# An antibody Fv on the acidic face of an acyl carrier protein

The surface covered by this antibody Fv belonged to an acyl carrier protein from an unclassified Nonomuraea. It was built from helices and their connecting loops, with aspartates and glutamates scattered around small nonpolar patches. All structures and binding outcomes described here came from prediction rather than measurement.

Target sequence: MTDDQITDVLRGHCARVLGVSPAQIGPHTDLREELDADSLDFAELHAVVEDEWGTFADDRLQRVRTVADMAAVIRRHLTAVGG

Starting heavy and light chains: VH: EVQLVQSGAEVKKPGSSVKVSCKASGGSFRYYPINWVRQAPGQGLEWMGGILVALGLTNYAQKFQGRVTITADESTSTAYMELSSLRSEDTAVYFCARASRETGRGLAIWGQGTMVTVSS VL: QSVLTQPPSASGTPGLRVTISCSGSSSITERSRVNWYQHLPGTAPKLLIHSNNNRPSGVPDRFSGSKSGTSASLAISGLQSEDEADYYCAAEQGGKLKTVFGGGTKLTVL

Predicted complex (target, then binder):
Amino acid sequence: MTDDQITDVLRGHCARVLGVSPAQIGPHTDLREELDADSLDFAELHAVVEDEWGTFADDRLQRVRTVADMAAVIRRHLTAVGG
Amino acid sequence: EVQLVQSGAEVKKPGSSVKVSCKASGGSFRYYPINWVRQAPGQGLEWMGGILVALGLTNYAQKFQGRVTITADESTSTAYMELSSLRSEDTAVYFCARASRETGRGLAIWGQGTMVTVSS
Amino acid sequence: QSVLTQPPSASGTPGLRVTISCSGSSSITERSRVNWYQHLPGTAPKLLIHSNNNRPSGVPDRFSGSKSGTSASLAISGLQSEDEADYYCAAEQGGKLKTVFGGGTKLTVL
Repeated sequence: MTDDQITDVLRGHCARVLGVSPAQIGPHTDLREELDADSLDFAELHAVVEDEWGTFADDRLQRVRTVADMAAVIRRHLTAVGG
Repeated sequence: EVQLVQSGAEVKKPGSSVKVSCKASGGSFRYYPINWVRQAPGQGLEWMGGILVALGLTNYAQKFQGRVTITADESTSTAYMELSSLRSEDTAVYFCARASRETGRGLAIWGQGTMVTVSS
Repeated sequence: QSVLTQPPSASGTPGLRVTISCSGSSSITERSRVNWYQHLPGTAPKLLIHSNNNRPSGVPDRFSGSKSGTSASLAISGLQSEDEADYYCAAEQGGKLKTVFGGGTKLTVL
């Protein structure tokens, strides 16, 4: 997948989980502080990400709060398993 | 394809306990809550509790607080529900269920159900 | 007290539309997500609608859901005889690992 495809997929999932329009989510929107995401919301997002792109070996995905940072973690994961 | 396979039917005496297993195959286990839902004869669906391994989180419906214990073994992708101090009104079909990746927390994936009969 | 109220029964005519209501002032909030299940006794429940108004893959588009305020609704258009079943709303509790089921509605197709 391209970087734009990863970001678009992530924004869609974030919007569904949080009950907001994808237009409310920019790449640097802090999902916790600006959209009131909680730990259950992030667990739901993490489940979707792992089903989409495979199980992560560590907890880096759990430490990020923006679409851009999530995409970066996913890209590093895909590079590691593919390369 | 994610499947949930439950342990077989049980017949129990009042005052005893039952422990039902729910083995998940496929997909992420630790980030999807496993929910337990029962239906007694002539009754509606009743949420009993759930577990989310990733957060070490369990929660129970108030009606079952103190009698139900939900656990999970991540190494075998298996969740367990134990109901103690059984009464005849606990006779029911017990289901485990979880979401799929497209359904939010909507319970798209269900185990086959475990009949628990409580009788003397 | 997390309670969701549904009518205990409903009926509809084949080919027409029926709606099933679900209300709960403390159980359905702005952030709540409401799901709908079809259930035939002796089988596992089937998810029809998730997150208020979304259909999972494989659910016919004649099923639709909506949510407004503290209420939710399931609509079934083009009613068919095989739609005769029990229907349950369920609300996810925001910020909690908790779901509340409604009491269920027995739908008869006449």

Numbering runs sequentially along each chain and follows no antibody scheme. Binder residues are marked heavy or light, and all others belong to the target.

In the starting model, heavy Tyr31 and heavy Tyr32 lay against the target helix around Ala47, heavy Leu55 rested on Ser39, and heavy Arg101 paired with Glu52. Light Arg31 and light Arg33 formed salt bridges with Asp41 and Glu44, respectively. Each trial was made from, and compared with, the best design up to that point, called the reference.

## The heavy loops along the target helix

Trial 1 combined heavy Tyr31Arg/light Lys96Pro, and the predicted effect was strongly negative. The tyrosine, in CDR-H1, had packed against His46, Ala47, Glu50 and Gln62 and hydrogen-bonded to Gln62, while the CDR-L3 lysine had only grazed Leu40. The variant could not be placed reliably on the target. Loss of the ring or a backbone constrained by proline could each have been responsible.

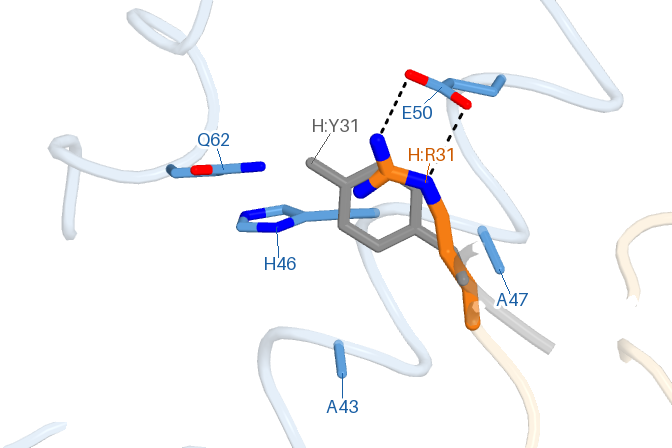
Heavy Tyr31Arg near target His46, Ala47, Glu50 and Gln62, with the old side chain gray, the new one orange and target residues blue. The close-ups each come from a single predicted structure, whose polar contacts are dashed; the description keeps to bonds found in a majority of the models.

In trial 2, heavy Leu57Arg was predicted to be harmless but no improvement, and it was not kept. This CDR-H2 leucine had brushed Leu40, and arginine made similarly faint contact with Ser39 and Leu40. Elsewhere, heavy Arg101 gained packing on Val48. The added charge found no acidic partner, which may explain its lack of effect.

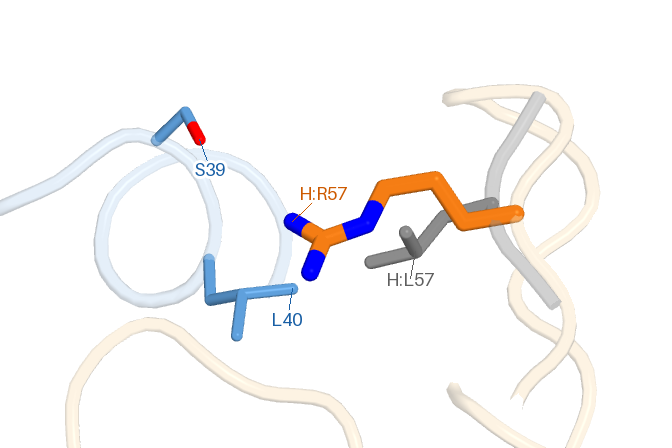
Heavy Leu57Arg beside target Ser39 and Leu40.

Trial 3, heavy Arg105Lys in CDR-H3, brought a predicted loss. The arginine had only skimmed Leu40 and Glu44, yet with lysine the complex had no dependable pose. Since the charge was preserved, the reach or shape of the guanidinium group may have mattered, but the contacts did not explain the result.

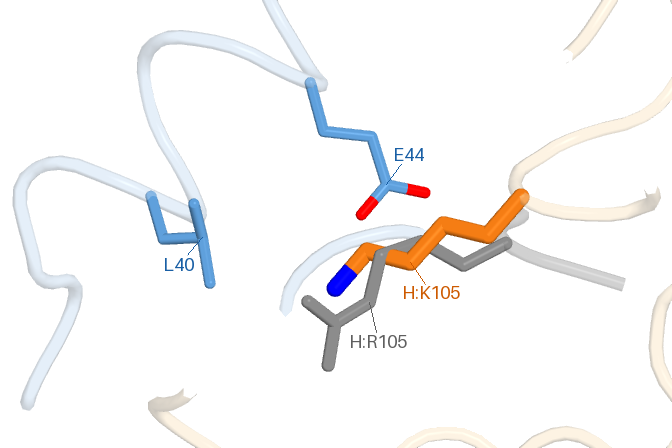
Heavy Arg105Lys with target Leu40 and Glu44.

## The light loops near Asp41 and Glu44

Light Arg33Lys, in trial 4, was expected to leave affinity about the same, so the reference stood. The CDR-L1 arginine gave up its salt bridge with Glu44, and lysine lay in marginal contact with Val17, while heavy Arg101 picked up Val48. That salt bridge appeared dispensable in this setting.

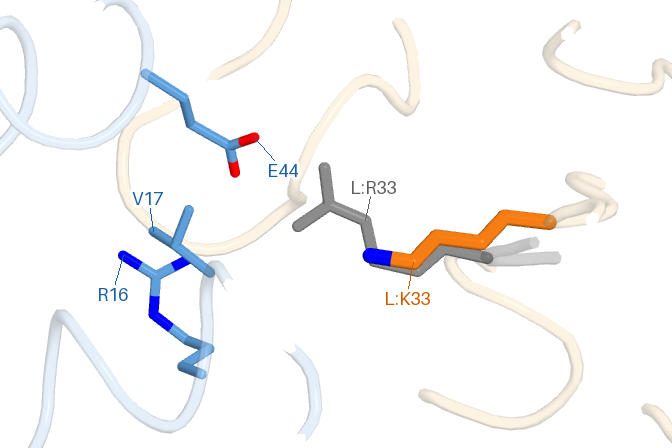
Light Arg33Lys with target Arg16, Val17 and Glu44.

Trial 5 introduced light Gly94Arg, which was predicted to be helpful. Glycine at this CDR-L3 position had made no consistent contact. Arginine reached a salt bridge with Asp41 and hydrogen-bonded to the backbone of Asp36, and heavy Leu55 gained packing on Leu40. A long cationic hydrogen-bond donor probably suited this spot, where an acidic loop entered a helix. The variant became the reference.

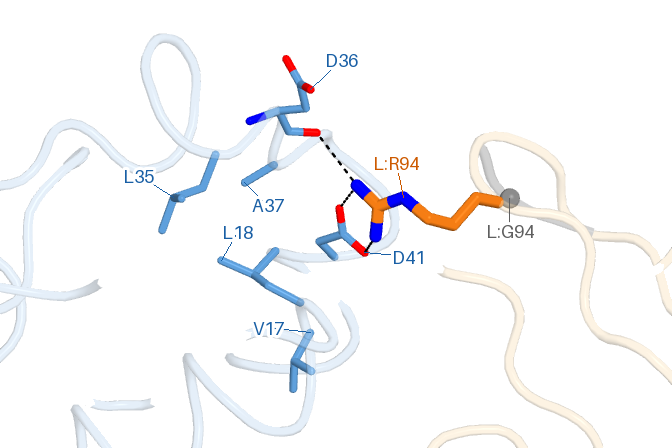
Light Gly94Arg among target Leu35, Asp36, Ala37 and Asp41.

## CDR-H1 and the light-chain arginines

Heavy Tyr31Lys was predicted to be harmful in trial 6. In the reference, the ring covered Ala43, His46, Ala47 and Glu50. Lysine exchanged that packing for a salt bridge with Glu50, and heavy Leu55 lost its hold on Leu40. Even on an acidic target, an ion pair was apparently poor compensation for a broad aromatic contact.

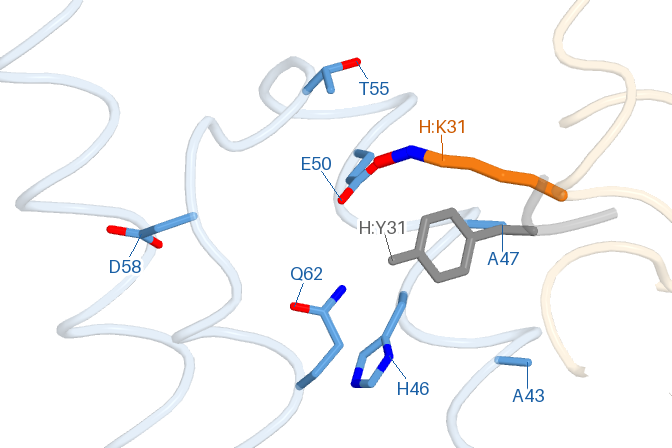
Heavy Tyr31Lys facing target Ala43, His46, Ala47 and Glu50.

For light Arg33Trp, in trial 7, the predicted effect was neutral, and the mutation was not carried forward. Arginine had bridged to Glu44 and hydrogen-bonded to the backbone of Val17, whereas tryptophan packed against Val17. Across the interface, heavy Ser28 gained hydrogen bonds to Glu50 and Asp51, and heavy Tyr32 settled against Asp51. These additions may have balanced the polar contacts given up.

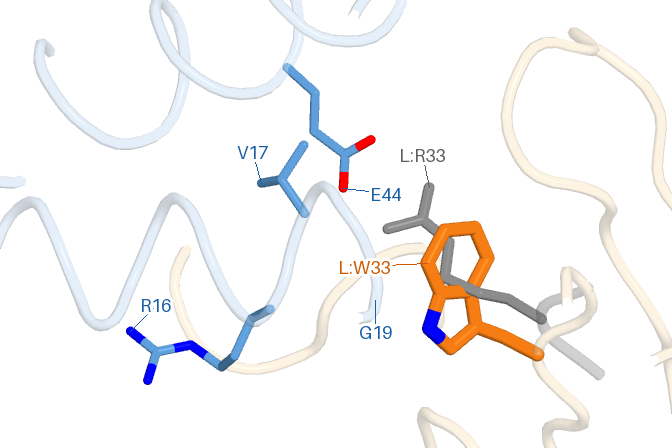
Light Arg33Trp near target Arg16, Val17, Gly19 and Glu44.

Trial 8 paired heavy Ser28Asp/light Arg33His and was expected to reduce affinity. The serine had sat at the fringe of Glu50 and Asp51, and aspartate placed a negative charge close to Glu50. Histidine lost the arginine's bonds to Val17 and Glu44 and merely brushed Arg16, Val17 and Gly19. Repulsion and lost bonding were both plausible causes, and the trial did not separate them.

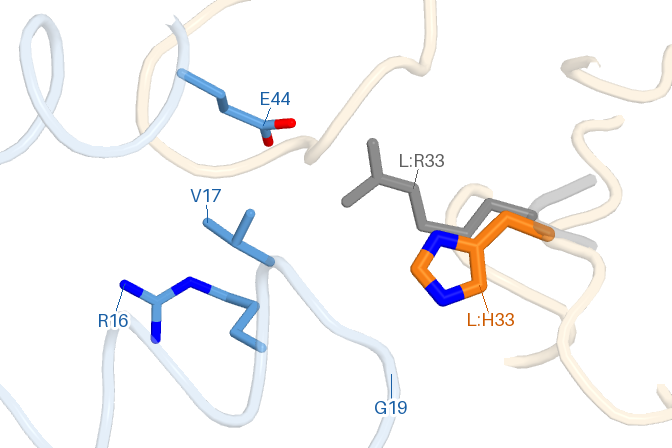
Light Arg33His with target Arg16, Val17, Gly19 and Glu44.

Light Arg31Phe/Arg94Asp gave a predicted loss in trial 9. Light Arg31 had bonded to the backbone of Leu18 and Leu35 and paired with Asp36, while light Arg94 had held Asp41 and the Asp36 backbone. Neither replacement kept a stable contact, and new contacts from heavy Ser28 and heavy Leu52 did not make up the difference. Neither new side chain could donate hydrogen bonds, which probably made the pair a poor match for this oxygen-rich surface.

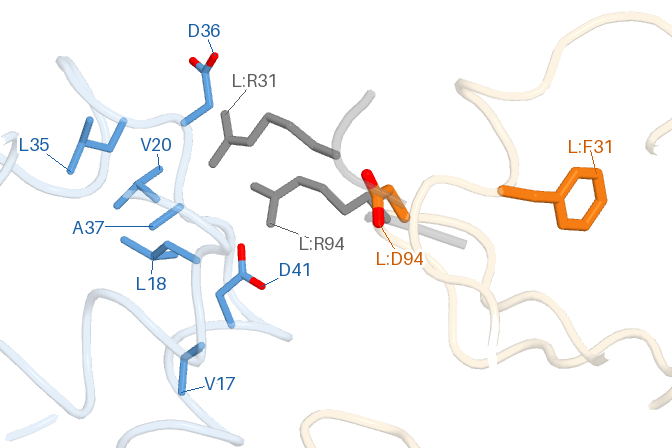
Light Arg31Phe/Arg94Asp near target Leu18, Leu35, Asp36 and Asp41.

In trial 10, the predicted effect of heavy Tyr31Leu was negative. Of the tyrosine's footprint on Ala43, His46, Ala47 and Glu50, leucine retained only Ala47. Heavy Leu55 also came away from Ser39, although heavy Arg101 gained a salt bridge with Glu52. Taken with the lysine variant, this suggested that the site favored the breadth of a ring over charge or hydrophobicity alone.

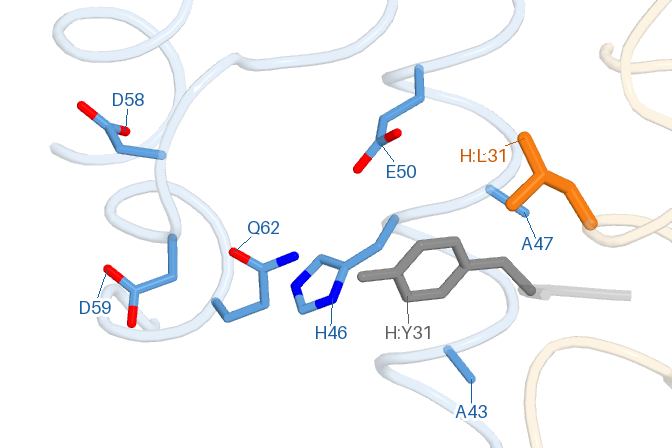
Heavy Tyr31Leu facing target Ala43, His46, Ala47 and Glu50.

Trial 11, heavy Tyr32Arg, was expected to enhance affinity. Tyrosine had packed on Ala47 and hydrogen-bonded to Asp51. Arginine preserved the packing and engaged Asp51 in a salt bridge, while heavy Leu52 gained contact with Ala43. In contrast to lysine at the neighboring position, it added charge complementarity without sacrificing packing, the likely source of the benefit. It joined light Arg94 in the new reference.

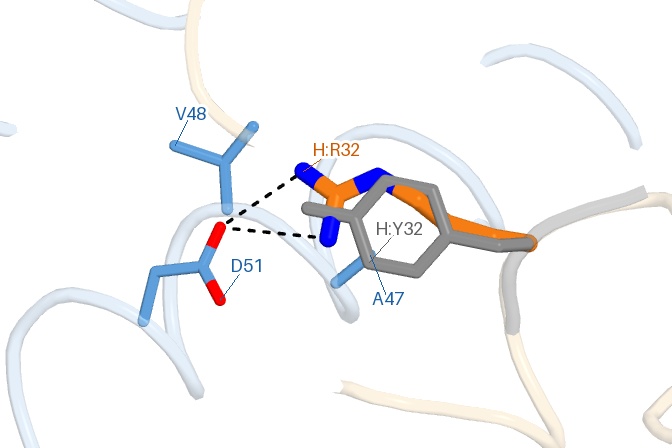
Heavy Tyr32Arg beside target Ala47, Val48 and Asp51.

## Around Leu40 and the flanking acids

Trial 12 combined heavy Leu55Ile/Arg101Asp, with a large predicted loss. The leucine had covered Ser39 and Leu40, and the arginine had lain against Asp51 while pairing with Glu52. No trustworthy pose emerged for the variant. Reversing a charge beside those carboxylates was chemically the more suspect change, although this trial alone could not assign the blame.

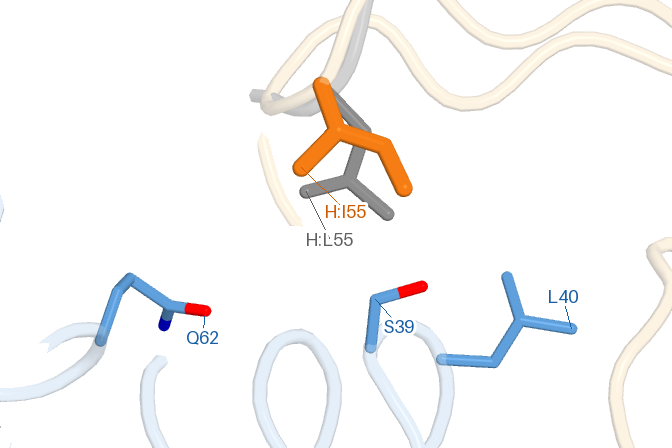
Heavy Leu55Ile with target Ser39, Leu40 and Gln62.

Light Lys96His/Leu97Ser, in trial 13, was predicted to be very harmful. Both original CDR-L3 residues had touched Leu40 only lightly. Histidine made no lasting contact, whereas serine packed against Leu40. Heavy Arg105 gained Leu40 packing and salt bridges with Asp38 and Asp41, but heavy Leu55 lost Leu40, light Arg31 lost the Leu18 backbone, and light Arg33 lost Glu44. The pair seemed to rearrange the interface at a cost that new salt bridges could not repay.

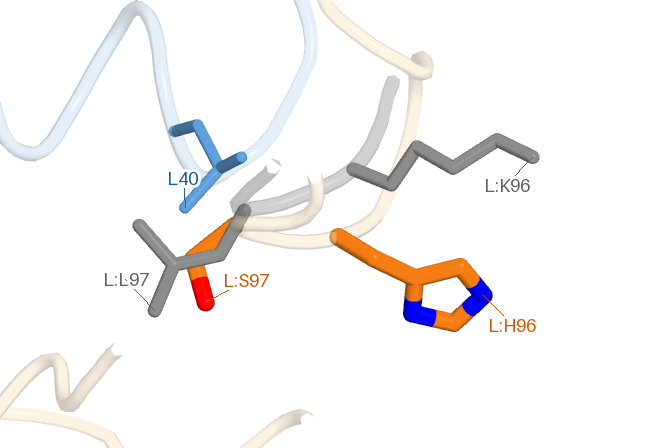
Light Lys96His/Leu97Ser beside target Leu40.

In trial 14, light Arg33Ile was expected to reduce affinity. The bonds to Glu44 and the Val17 backbone disappeared, and isoleucine found no steady partner. Light Arg31 also lost its hydrogen bonds to the Leu18 and Leu35 backbone, while heavy Ser28 gained packing on Ala47. Because lysine and tryptophan had been tolerated without the Glu44 bridge, disturbance of light Arg31 by the short, branched side chain was the likelier explanation.

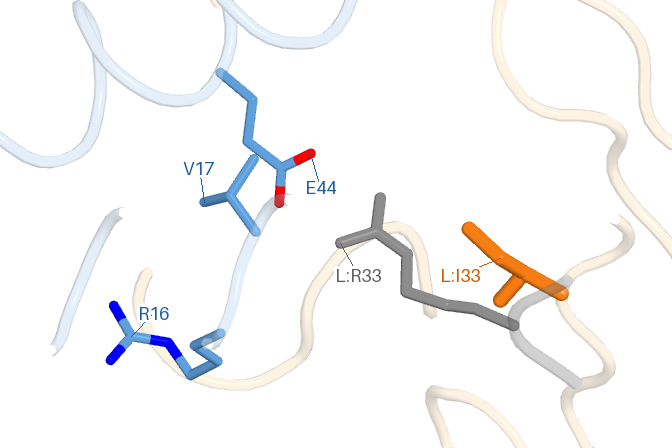
Light Arg33Ile near target Arg16, Val17 and Glu44.

Trial 15 made the single mutation light Leu97Trp, and its predicted effect was strongly negative. Leucine's slight contact with Leu40 gave way to no consistent contact at all. Heavy Arg105 gained a salt bridge with Asp41, and light Arg31 lost its bond to Leu18, echoing trial 13. The bulky indole may have displaced neighboring loops, but these modest changes did not fully account for so large an effect.

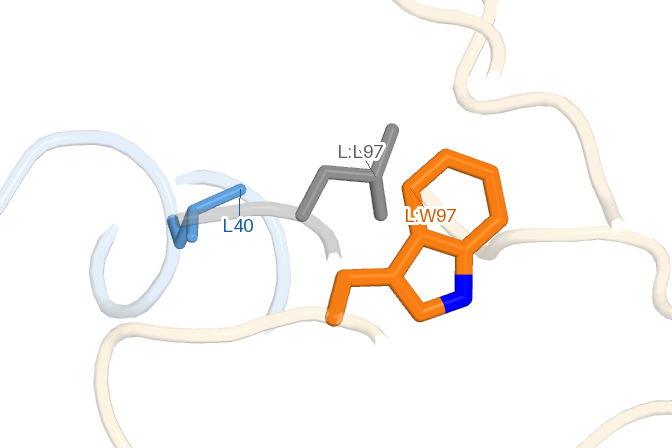
Light Leu97Trp with target Leu40.

## CDR-H2, CDR-H3 and the light loops

Heavy Gly104Phe/light Arg31Ser produced a predicted loss in trial 16. Where the CDR-H3 glycine had scarcely reached Glu44, phenylalanine packed against Arg16, Val17 and Glu44. Serine, however, offered nothing in place of the arginine's bonds to the Leu18 and Leu35 backbone. Heavy Arg30 and heavy Tyr31 gained bonds to Asp59, and light Arg94 to the Leu18 backbone. Losing light Arg31 may have outweighed all this, but the phenylalanine was never assessed alone.

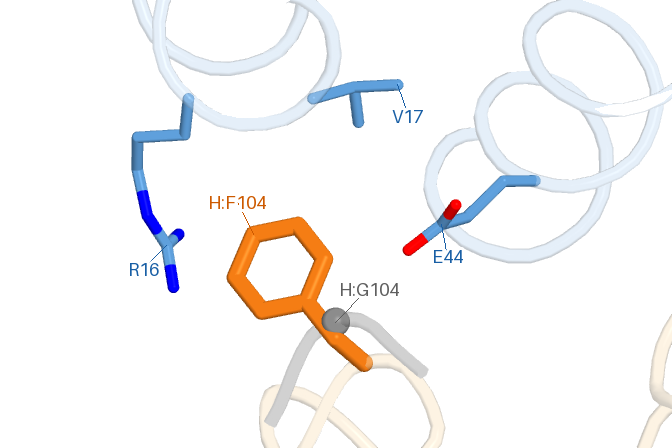
Heavy Gly104Phe with target Arg16, Val17 and Glu44.

Heavy Leu55Ile/light Lys96Ser produced a predicted gain in trial 17, and both mutations entered the reference. Isoleucine covered Ser39 and Leu40 as leucine had, and serine grazed Leu40 as lysine had. The differences lay elsewhere, in new packing of heavy Arg105 on Glu44, light Arg31 on Gly19 and light Leu97 on Leu40. The pair may have allowed a closer overall fit, with neither mutation separately creditable. The acceptance of isoleucine here also pointed toward heavy Arg101Asp as the trouble in trial 12.

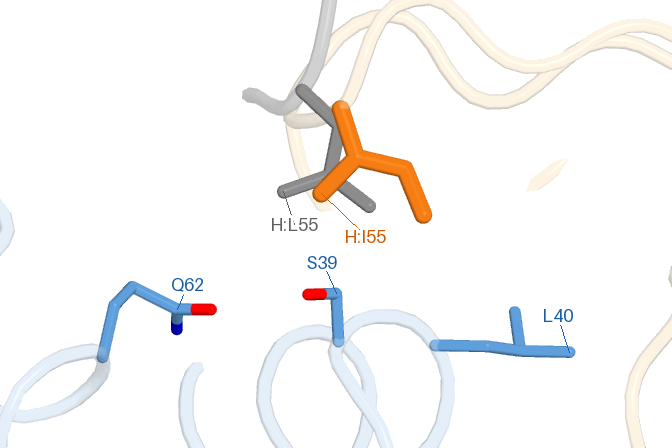
Heavy Leu55Ile beside target Ser39, Leu40 and Gln62.

Trial 18, heavy Arg101Asn/light Arg31Trp, was predicted to be severely harmful. Heavy Arg101 had engaged Asp51 through packing, a salt bridge and a hydrogen bond to its backbone, and asparagine kept only the packing. Light Arg31 had bonded to Leu18 and Leu35 and lain across Gly19 and Val20, and tryptophan held none of these. Heavy Arg105 lost Glu44, and light Arg33 lost the Arg16 backbone. Removing arginines from both flanks probably cost far more than was recovered by relieving a like-charge approach between heavy Glu102 and Glu52.

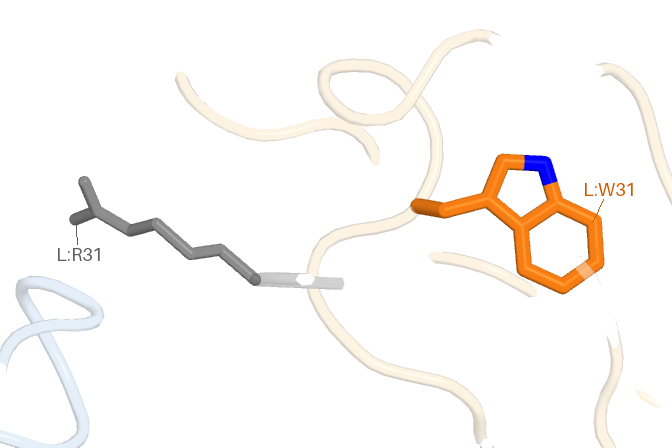
Light Arg31Trp, with the previous binder superimposed on the new pose.

## The interface as a whole

The best design was that of trial 17, carrying heavy Tyr32Arg/Leu55Ile and light Gly94Arg/Lys96Ser. It showed a large predicted gain over the start, and its interface was modelled with moderate confidence.

Final heavy and light chains: VH: EVQLVQSGAEVKKPGSSVKVSCKASGGSFRYRPINWVRQAPGQGLEWMGGILVAIGLTNYAQKFQGRVTITADESTSTAYMELSSLRSEDTAVYFCARASRETGRGLAIWGQGTMVTVSS VL: QSVLTQPPSASGTPGLRVTISCSGSSSITERSRVNWYQHLPGTAPKLLIHSNNNRPSGVPDRFSGSKSGTSASLAISGLQSEDEADYYCAAEQRGSLKTVFGGGTKLTVL

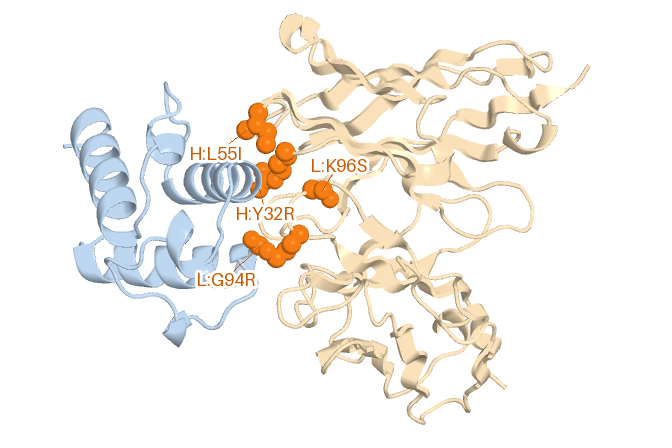
The whole final complex, with the target pale blue, the binder pale orange and side chains that differ from the start as orange spheres.

The predictions favored a binder that packed along the target helix and met the surrounding acids with arginines. Packing came from an aromatic ring at heavy 31 over Ala43, His46 and Ala47, and from aliphatic side chains at heavy 52, heavy 55 and light 97 around Ser39, Leu40 and Ala43. Isoleucine at heavy 55 was favored together with serine at light 96. Arginine was preferred at heavy 32 for Asp51, at light 94 for Asp41 and the Asp36 backbone, and over lysine at heavy 105 beside Glu44. Paired mutations also supported keeping it at heavy 101 for Asp51 and at light 31 for the Leu18 and Leu35 backbone. Light 33 was more permissive, accepting arginine, lysine or tryptophan, though not isoleucine.

The predictions disfavored trading the heavy Tyr31 ring for a charged or aliphatic side chain, and enlarging light Leu97 to tryptophan. They also went against every variant that put aspartate near the target's acids, at heavy 28, heavy 101 or light 94, although each carried another mutation. Added positive charge was favored where it reached a carboxylate while leaving the existing packing intact.